The target is the RCK C-terminal domain of the putative transport protein APJL_0985 from Actinobacillus pleuropneumoniae serotype 3.

Target sequence: QEFDNNQNQQKEGLDTLNVRLTNPNLGGLKLKEIPDFESHTVIYSRLKRNDQLIVPNVDTVLNVGDVLHLVGEKATLHKMQLILGE

Starting antibody Fv, numbered sequentially along each chain: VH: EVQLVESGGALVQPGRSLRLSCAASGFTFSNYVMHWVRQAPGKGLEWVSGILNFGAIIGYADSVKGRFTISRDNAKNSLYLQVNSLRAEDTALYYCVKGDSGGGDPHPPIQRQYYWGQGTLVTVSS VL: DIVMTQFPLSLPVTPGEPASISCRSSQSLLFTPDISFLDWYLQKPGQSPQLLIYLGSRRASGVPDRFSGSGSGTDFTLKISRVEAEDVGVYYCMQTKKGYTFGQGTRLEIK

Predicted starting complex, target first:
């Protein structure tokens, strides 16, 4: 099932992106260990794992293959896609 | 107990092809990233290729790009390496390696643990 | 095209004493201040390699705390605080930033 098929509500200056975690280095890391997490410039609103939707928190451990639903400015989302996917 | 059993290595002439296989047991194969690593006799380790739990290819070492193809069959718990256009410098022991968890574990391990098979020997000799 | 250089290539040690192995990458492996894309492996005689350290400084499952990894960016060190007989073998660093590349190995031997 696709992540949040209704698309997040668009706000002025914010965008959404579904990113699959394909960077194998990041398996086993907690969400709070991802760069720029503490700046709160990206919201991790949902995580899809094995067809199950999860509301993540700072201690959620990431698995390769997770699909993360991100909310933030387009440039920031692109940066996070480069980090998470590679 | 995790077991990785490689097969398909042989003595072959340059230019020939082989298909290496790795039979996995003792873990949920479809949850793990898998790799091939090789070691020429008396030499160091060389990563050859890796493949994510859901089948996306991580990449290939430059020395084998265009000649080798990694694949997996999660239904058969098997990892494969098609090795084409073999050269003398491809002579090595080829290891199947269980990498990181890619999903499925609600409490994934805090510390990583990799497992290596015993290897299958490819000898390329004219 | 990241080149990994280890030194020394041969390291004779006396049991009970510390050992230190260096690894340098041609490009920065830094991800965050606490994480670099650098692993350490040990291949004991006649055995398959085993993971010791990942992400620069994290010990793999079952690895004794006498092994530690440090450094960041381009320069990394594996330390063994007190060498034991079972620590003999070849130690490899490996970058995981772009593809994977091993160093040439450091042979640790008891003298």
């Amino acid at each position: 099932q696709e992540f949040d098929n209704n698309q997040n509500q668009q706000k002025e200056g914010l965008d959404t992106l579904n990113v699959r975690l394909t960077n194998p280095n990041l398996g086993g890391l907690k969400l709070k260990e991802i760069p720029d997490f503490e700046s709160h410039t990206v919201i991790y609103s949902r995580l899809k794992r094995n067809d199950q939707l999860i509301v993540p928190n700072v201690d959620t451990v990431l698995n390769v293959g997770d699909v993360l639903h991100l909310v933030g400015e387009k440039a920031t989302l692109h940066k996070m896609q480069l980090i998470l996917g590679e | 107990e995790v077991q990785l059993v490689e097969s398909g290595g042989a003595l072959v002439q340059p230019g020939r092809s082989l298909r290496l296989s790795c039979a996995a047991s003792g873990f949920t194969f479809s949850n793990y990233v898998m790799h091939w690593v090789r070691q020429a006799p008396g030499k160091g380790l060389e990563w050859v290729s890796g493949i994510l739990n859901f089948g996306a290819i991580i990449g290939y070492a430059d020395s084998v790009k265009g000649r080798f193809t990694i694949s997996r069959d999660n239904a058969k718990n098997s990892l494969y390496l098609q090795v084409n256009s073999l050269r003398a410098e491809d002579t090595a022991l080829y290891y199947c390696v269980k990498g990181d968890s890619g999903g499925g574990d609600p409490h994934p391990p805090i510390q990583r643990q990799y497992y290596w098979g015993q290897g299958t020997l490819v000898t390329v000799s004219s | 095209d990241i080149v990994m250089t280890q030194f020394p290539l041969s390291l004779p040690v006396t049991p009970g004493e510390p050992a230190s192995i260096s690894c340098r990458s041609s490009q920065s492996l830094l991800f965050t201040p606490d994480i670099s894309f650098l692993d350490w492996y040990l291949q004991k005689p006649g055995q398959s390699p085993q993971l010791l350290i990942y992400l620069g400084s994290r010990r793999a499952s079952g690895v004794p705390d006498r092994f530690s990894g440090s450094g960041s960016g381009t320069d990394f060190t594996l330390k063994i605080s007190r060498v034991e007989a079972e620590d003999v073998g070849v130690y490899y660093c490996m970058q995981t930033k772009k593809g994977y590349t091993f160093g040439q190995g450091t042979r640790l031997e008891i003298k």

All structures and binding effects here are computational predictions, with no experimental measurements behind them.

## Variant 1: CDR-H3

Relative to the starting design, heavy-chain P106I with Q113D is predicted to strongly disfavor complex formation. Neither original residue holds a stable contact with the target, and the variant cannot be placed reliably. Removing a rigid proline or adding a charge might disturb the loop, but the contacts offer no explanation.

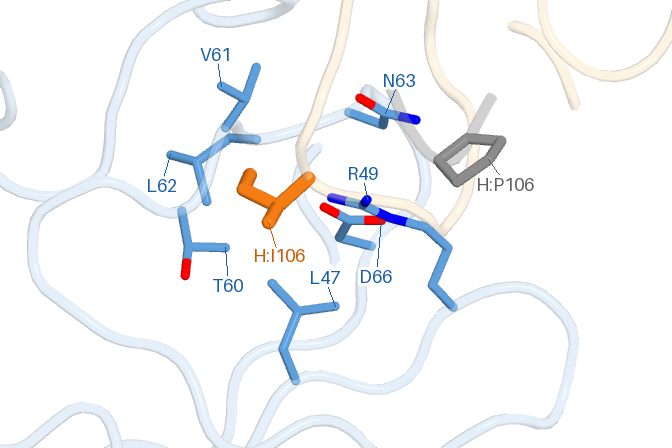
Heavy-chain P106I is overlaid on the earlier pose near target R49, V61 and N63, with the old side chain gray, the new one orange and target residues blue. Here and below, any dashes link polar atoms that lie close in one sampled model; the text counts only contacts that most of the models share.

## Variant 2: CDR-L1

In comparison to the starting design, the binder carrying light-chain F31L and F37E shows a large predicted loss of affinity. F31 originally rests against target L26, P35 and I83, and F37 against target N25. The variant has no dependable binding position. Losing both rings while bringing a charge near a hydrophobic patch is a plausible cause.

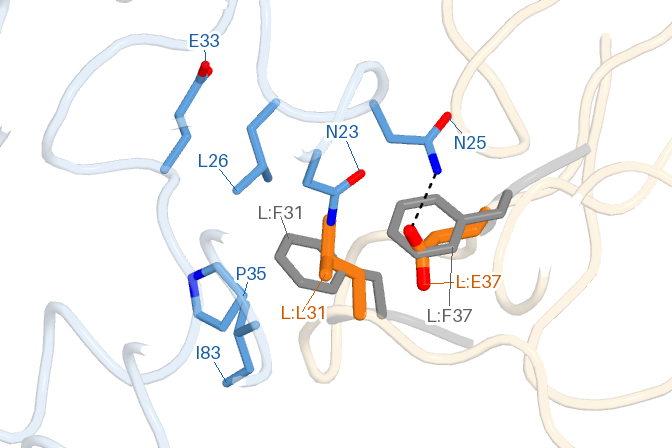
Light-chain F31L and F37E are shown with target N25, L26, P35 and I83.

## Variant 3: CDR-H3

Heavy-chain P106I with I110V is a large predicted improvement on the starting design. Neither position makes lasting target contact before or after, so the contacts do not explain the gain; a change in loop shape might. P106I also appears in variant 1, so its effect cannot be read apart from its partner. Both swaps carry forward into the new best design so far.

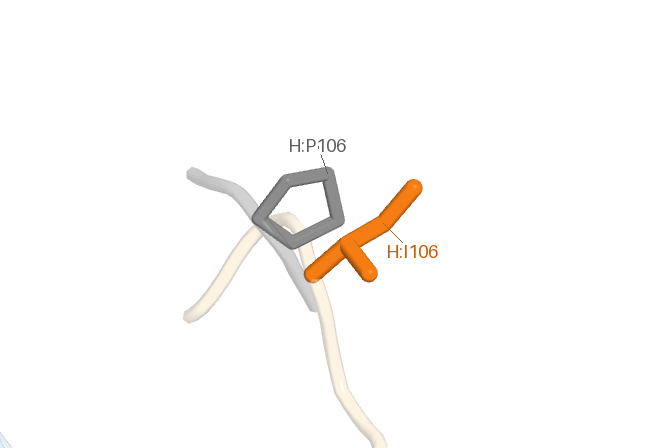
Heavy-chain P106I is shown with no target residue close enough to draw.

## Variant 4: CDR-H3 and CDR-L2

Versus the best design so far, the variant with heavy-chain S101L and light-chain L55Q is predicted to be much the weaker binder. S101 only grazes target V64, while L55 lies against target L29. After the swaps, the binding position is uncertain. Polar glutamine may suit that leucine poorly, or the larger residue at 101 may crowd the loop.

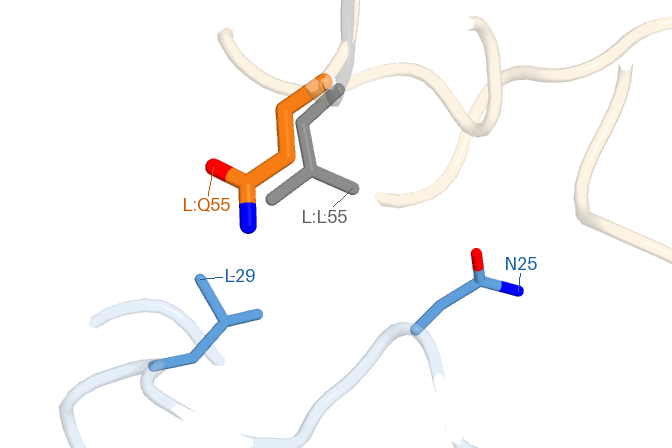
Light-chain L55Q is overlaid on the earlier pose beside target N25 and L29.

## Variant 5: CDR-H3 and CDR-L2

Next to the best design so far, heavy-chain G102R with light-chain L55V is expected to bind much worse. Arginine merely trades glycine's faint contact with target V64 and G65 for one with N63. Valine remains hydrophobic but no longer reaches target L29, suggesting that length matters here. New packing, of heavy-chain L52 against target P24 and heavy-chain S101 against V64, does not compensate.

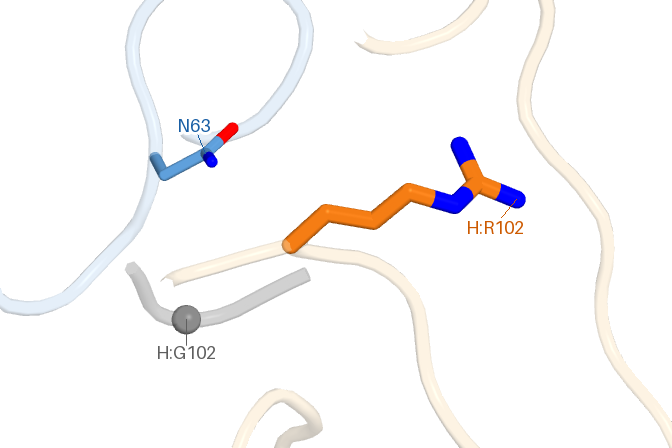
Heavy-chain G102R is shown near target N63, with the old binder overlaid on the new pose.

## Variant 6: CDR-H2 and CDR-H3

Relative to the best design so far, heavy-chain I57P, Q111I and Q113D together are predicted to disfavor complex formation. None of these positions engages the target consistently before or after, leaving the loss unexplained. Q113D has now appeared in two setbacks, though never alone.

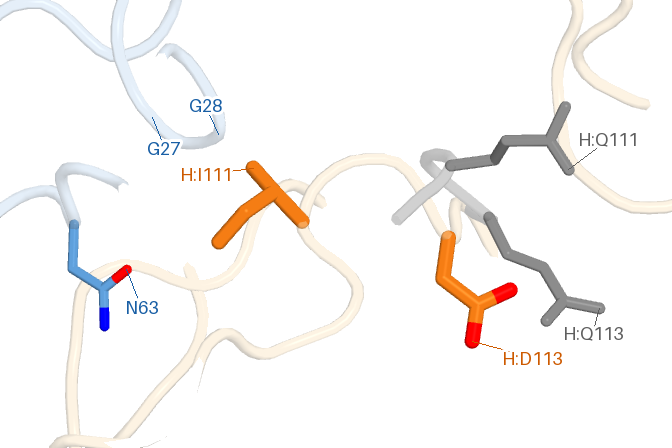
Heavy-chain Q111I and Q113D are shown with target G27, G28 and N63, the old binder overlaid on the new pose.

## Variant 7: CDR-L1 and CDR-L3

Compared with the best design so far, light-chain F31L, F37Y and Y100A bring a predicted loss of affinity. L31 keeps target P35 and I83 but loses L26. Y37 stays against target N25 and adds a hydrogen bond to N23, while A100 gives up a marginal contact with P24. Light-chain I35 also loses target L29. The reduced hydrophobic packing may outweigh the added bond.

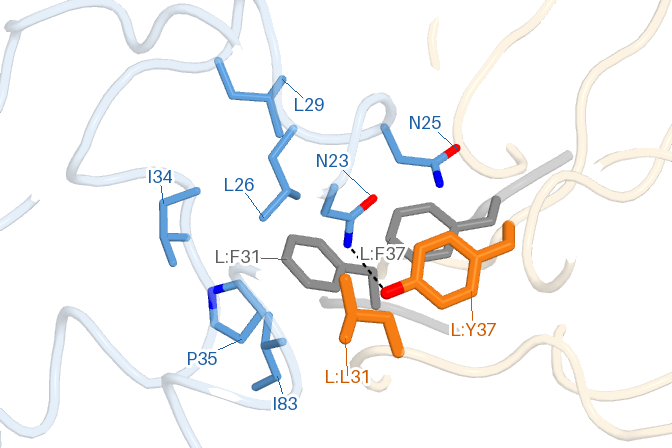
Light-chain F31L and F37Y are shown with target N23, N25, L26, P35 and I83.

## Variant 8: CDR-H3 and CDR-L3

Heavy-chain G103T with light-chain K97N is a large predicted regression from the best design so far. G103 lightly brushes target N63 and V64, and K97 has no regular partner. In the variant, T103 hydrogen-bonds through its backbone to target N57, and N97 bonds to target H69. These bonds belong to a different binding orientation, so they are not additions to the existing interface.

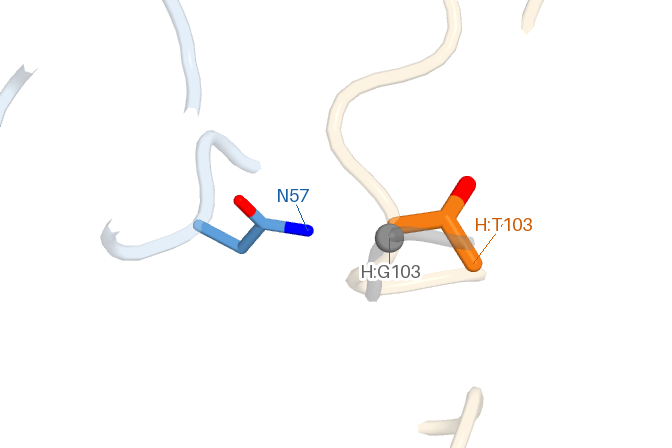
Heavy-chain G103T is shown by target N57, with the old binder overlaid on the new pose.

## Variant 9: CDR-H2 and CDR-H3

Versus the best design so far, heavy-chain L52S with G104Y probably makes a far weaker binder. L52 sits against target T22, and G104 skims N50 and N63. No reliable complex emerges after the swaps. Serine offers little packing surface and tyrosine needs much more room than glycine, so either could be responsible.

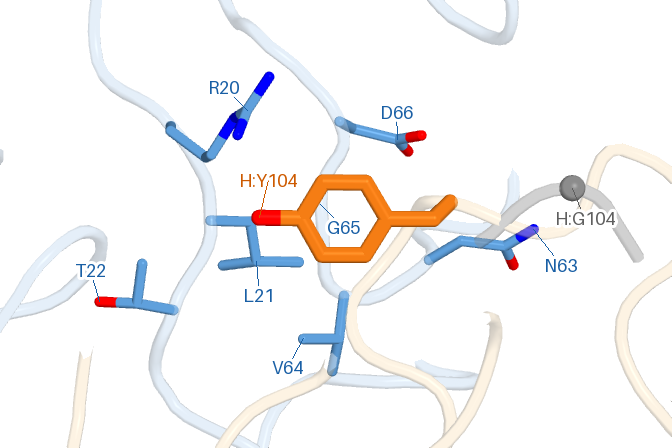
Heavy-chain G104Y is overlaid on the earlier pose near target T22, N63, V64 and G65.

## Variant 10: CDR-H3

Next to the best design so far, the variant with heavy-chain D100I, P108V and Q111I is predicted to bind better. D100 only grazes target P24 and G27, whereas I100 settles against G27. Glycine leaves its backbone exposed, which may suit a nonpolar neighbor better than a carboxylate. V108 loses proline's contact with target V61, and position 111 stays out of contact.

Heavy-chain G103 also gains a backbone hydrogen bond to target N50, and heavy-chain V110 now meets target G28, suggesting that the loop reseats. No swap earns individual credit, and all three carry forward into the new best design so far.

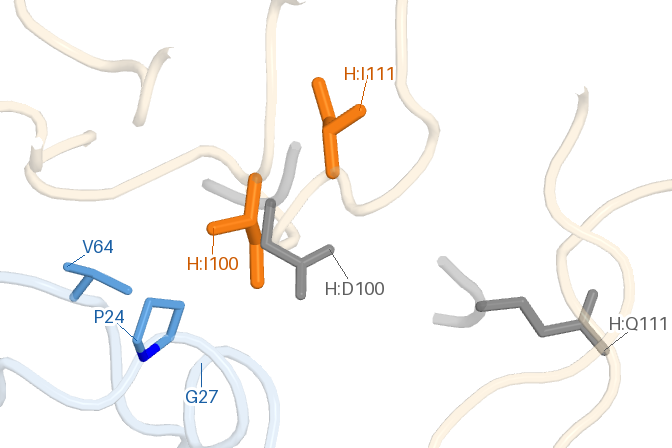
Heavy-chain D100I and Q111I are shown with target P24, G27 and V64.

## Variant 11: CDR-H2 and CDR-L1

Relative to the best design so far, heavy-chain F54N with light-chain T32S and F37Y is predicted to disfavor complex formation. F54 covers target R20, T22, V64 and G65, while asparagine just brushes R20. S32 loosens the contact with target P35. Y37 again bonds to target N23 and keeps N25, but loses L26. Heavy-chain L52 and N53 both let go of target V64, so the ring at 54 may support its neighbors too.

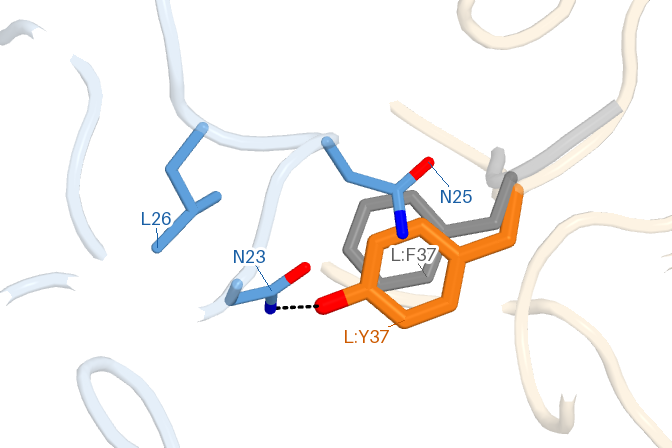
Light-chain F37Y is shown with target N23, N25 and L26.

## Variant 12: CDR-H3 and CDR-L3

In comparison to the best design so far, heavy-chain G103S and V110G with light-chain K97L show a large predicted loss of affinity. S103 loses glycine's backbone hydrogen bonds to target N50 and V64 and only skims N63. G110 gives up valine's contacts with target G27 and G28, while position 97 remains unengaged. Heavy-chain I100 loses G27, although heavy-chain I106 picks up G28. Glycine at 103 may permit a close backbone fit that serine hinders.

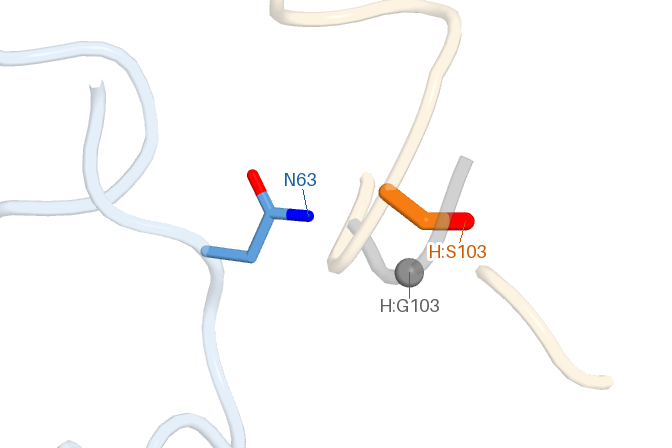
Heavy-chain G103S is shown near target N63, with the old binder overlaid on the new pose.

## Variant 13: CDR-H2 and CDR-H3

Heavy-chain N53S, G103V and I106P amount to a predicted regression from the best design so far. The shorter S53 loses asparagine's hydrogen bond to the backbone of target V64. V103 replaces the bonds to target N50 and V64 with one to N63. I106, which by now lies against target R49 and Q52, gives way to a proline whose backbone bonds to V61. These replacement bonds apparently do not repay what is lost.

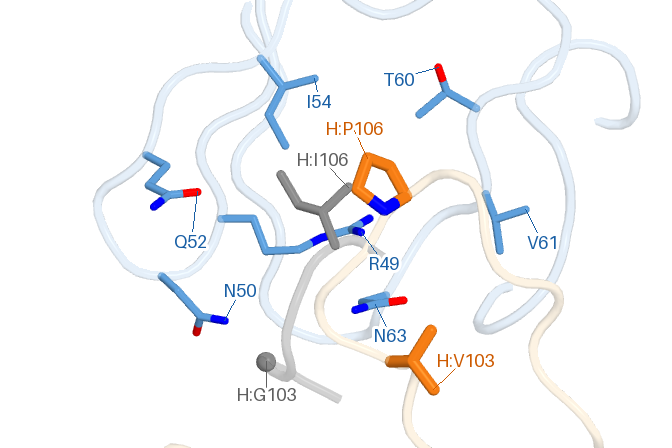
Heavy-chain I106P and G103V are shown with target R49, N50, Q52, V61 and N63.

## Variant 14: CDR-H3, CDR-L1 and CDR-L2

Versus the best design so far, heavy-chain I100F with light-chain I35V and R58K is expected to be much the weaker binder. Phenylalanine only grazes target G27 and G28, so extra bulk buys no better fit than isoleucine's. V35 shifts from target L29 to P35. K58 keeps the positive charge but loses arginine's salt bridge to target E33. Heavy-chain G103 also trades its bonds to target N50 and V64 for one to N63, and light-chain F31 loses L26.

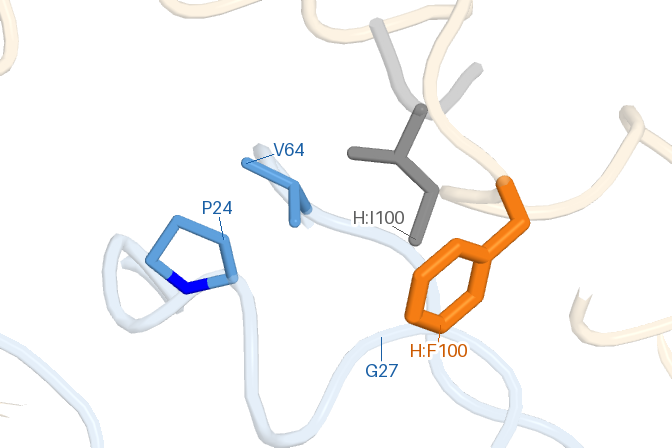
Heavy-chain I100F is shown with target P24, G27 and V64.

## Variant 15: CDR-L1 and CDR-L3

Next to the best design so far, light-chain F31V with Y100F is predicted to bind far worse. Valine retains target P35 but loses L26 and I83, and is probably too small to span the patch. Position 100 stays marginal, moving from target P24 to N25. Heavy-chain N53 also loses its bond to target V64.

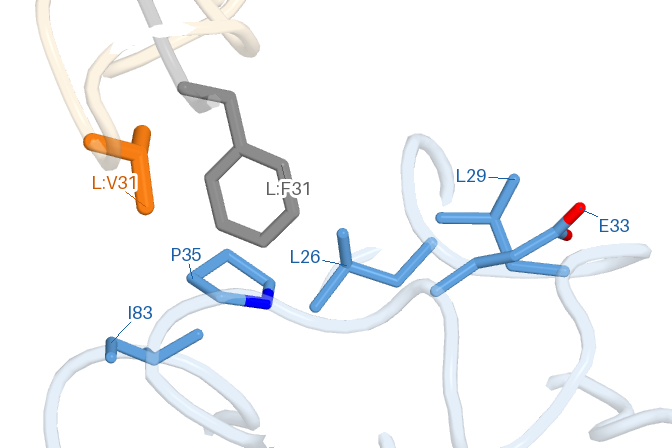
Light-chain F31V is shown with target L26, P35 and I83.

## Variant 16: CDR-H2, CDR-H3 and CDR-L2

Relative to the best design so far, heavy-chain L52Y and V110T with light-chain R58K are predicted to disfavor complex formation. Y52 keeps leucine's contacts with target T22, P24 and V64 and adds a bond to the T22 backbone. T110 keeps target G28, loses G27 and bonds to N63. Light-chain L55 gains target N25.

However, K58 again misses the salt bridge to target E33, perhaps lacking arginine's reach. Heavy-chain N53 and G103 both lose their bonds to target V64, and G103 switches from N50 to N63.

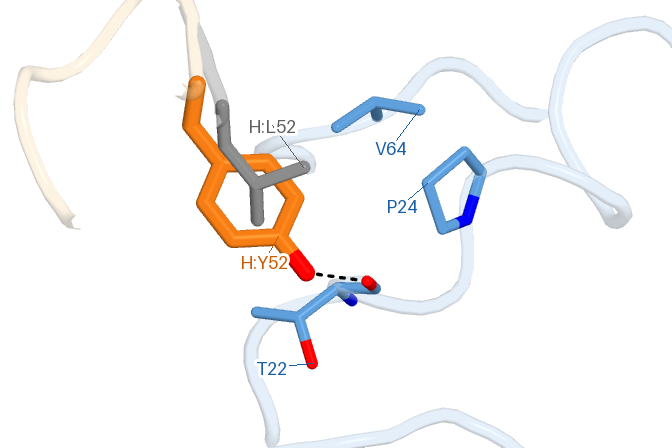
Heavy-chain L52Y is shown with target T22, P24 and V64.

## Variant 17: CDR-H3 and CDR-L1

Compared with the best design so far, heavy-chain Y114V with light-chain F31L and T32S shows a large predicted loss of affinity. Position 114 stays clear of the target. L31 loses target L26 and I83, keeping only P35, while S32 leaves P35 and just brushes E33. Light-chain Y100 gains packing and a hydrogen bond with target N25, but light-chain T96 loses a bond there. Heavy-chain N53 loses its bond to target V64, and heavy-chain G103 its bond to N50. Thinner coverage of the hydrophobic patch is again a likely contributor.

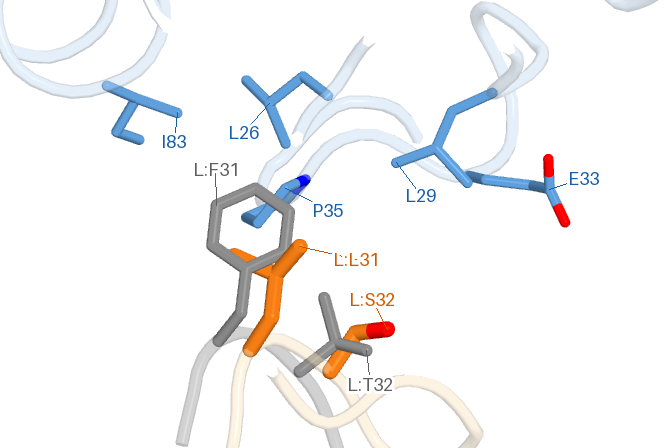
Light-chain F31L and T32S are shown with target L26, E33, P35 and I83.

## The final design

Variant 10 is the best overall, with a confidently modelled interface and far better predicted binding than the start. It carries heavy-chain D100I, P106I, P108V, I110V and Q111I, all in CDR-H3.

Final sequence: VH: EVQLVESGGALVQPGRSLRLSCAASGFTFSNYVMHWVRQAPGKGLEWVSGILNFGAIIGYADSVKGRFTISRDNAKNSLYLQVNSLRAEDTALYYCVKGISGGGDIHVPVIRQYYWGQGTLVTVSS VL: DIVMTQFPLSLPVTPGEPASISCRSSQSLLFTPDISFLDWYLQKPGQSPQLLIYLGSRRASGVPDRFSGSGSGTDFTLKISRVEAEDVGVYYCMQTKKGYTFGQGTRLEIK

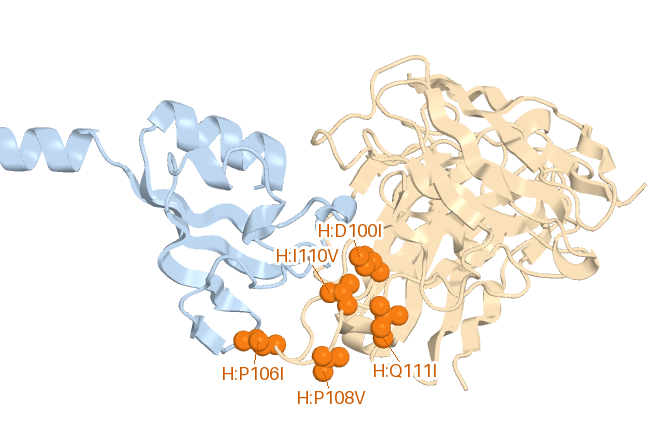
The final complex shows the target in pale blue, the binder in pale orange and the changed side chains as orange spheres.

## What this target wants

Swaps always come in groups here, so preferences at single positions are inferences. In the light chain, the predictions favor phenylalanine at 31 across target L26, P35 and I83, supported by T32 against P35 and F37 against N25 and L26. They favor full-length aliphatic residues at light-chain 35 and 55 for target L29, and arginine at 58 for E33. Light-chain T96 and heavy-chain R112, neither of them varied, hydrogen-bond to target N25, with R112 also reaching the G27 backbone.

In the heavy chain, the predictions favor hydrophobic L52 and F54 around target T22 and V64, with N53 bonding to the V64 backbone. CDR-H3 fares best with branched aliphatic residues at 100 and 110 against target G27 and G28, isoleucine at 106 against R49 and Q52, and glycine at 103 for backbone bonds to N50 and V64.

The predictions argue against shrinking the hydrophobic contact residues, adding side chains to heavy-chain glycines 102 to 104, replacing light-chain R58 with lysine, and gaining a new hydrogen bond at the expense of established contacts.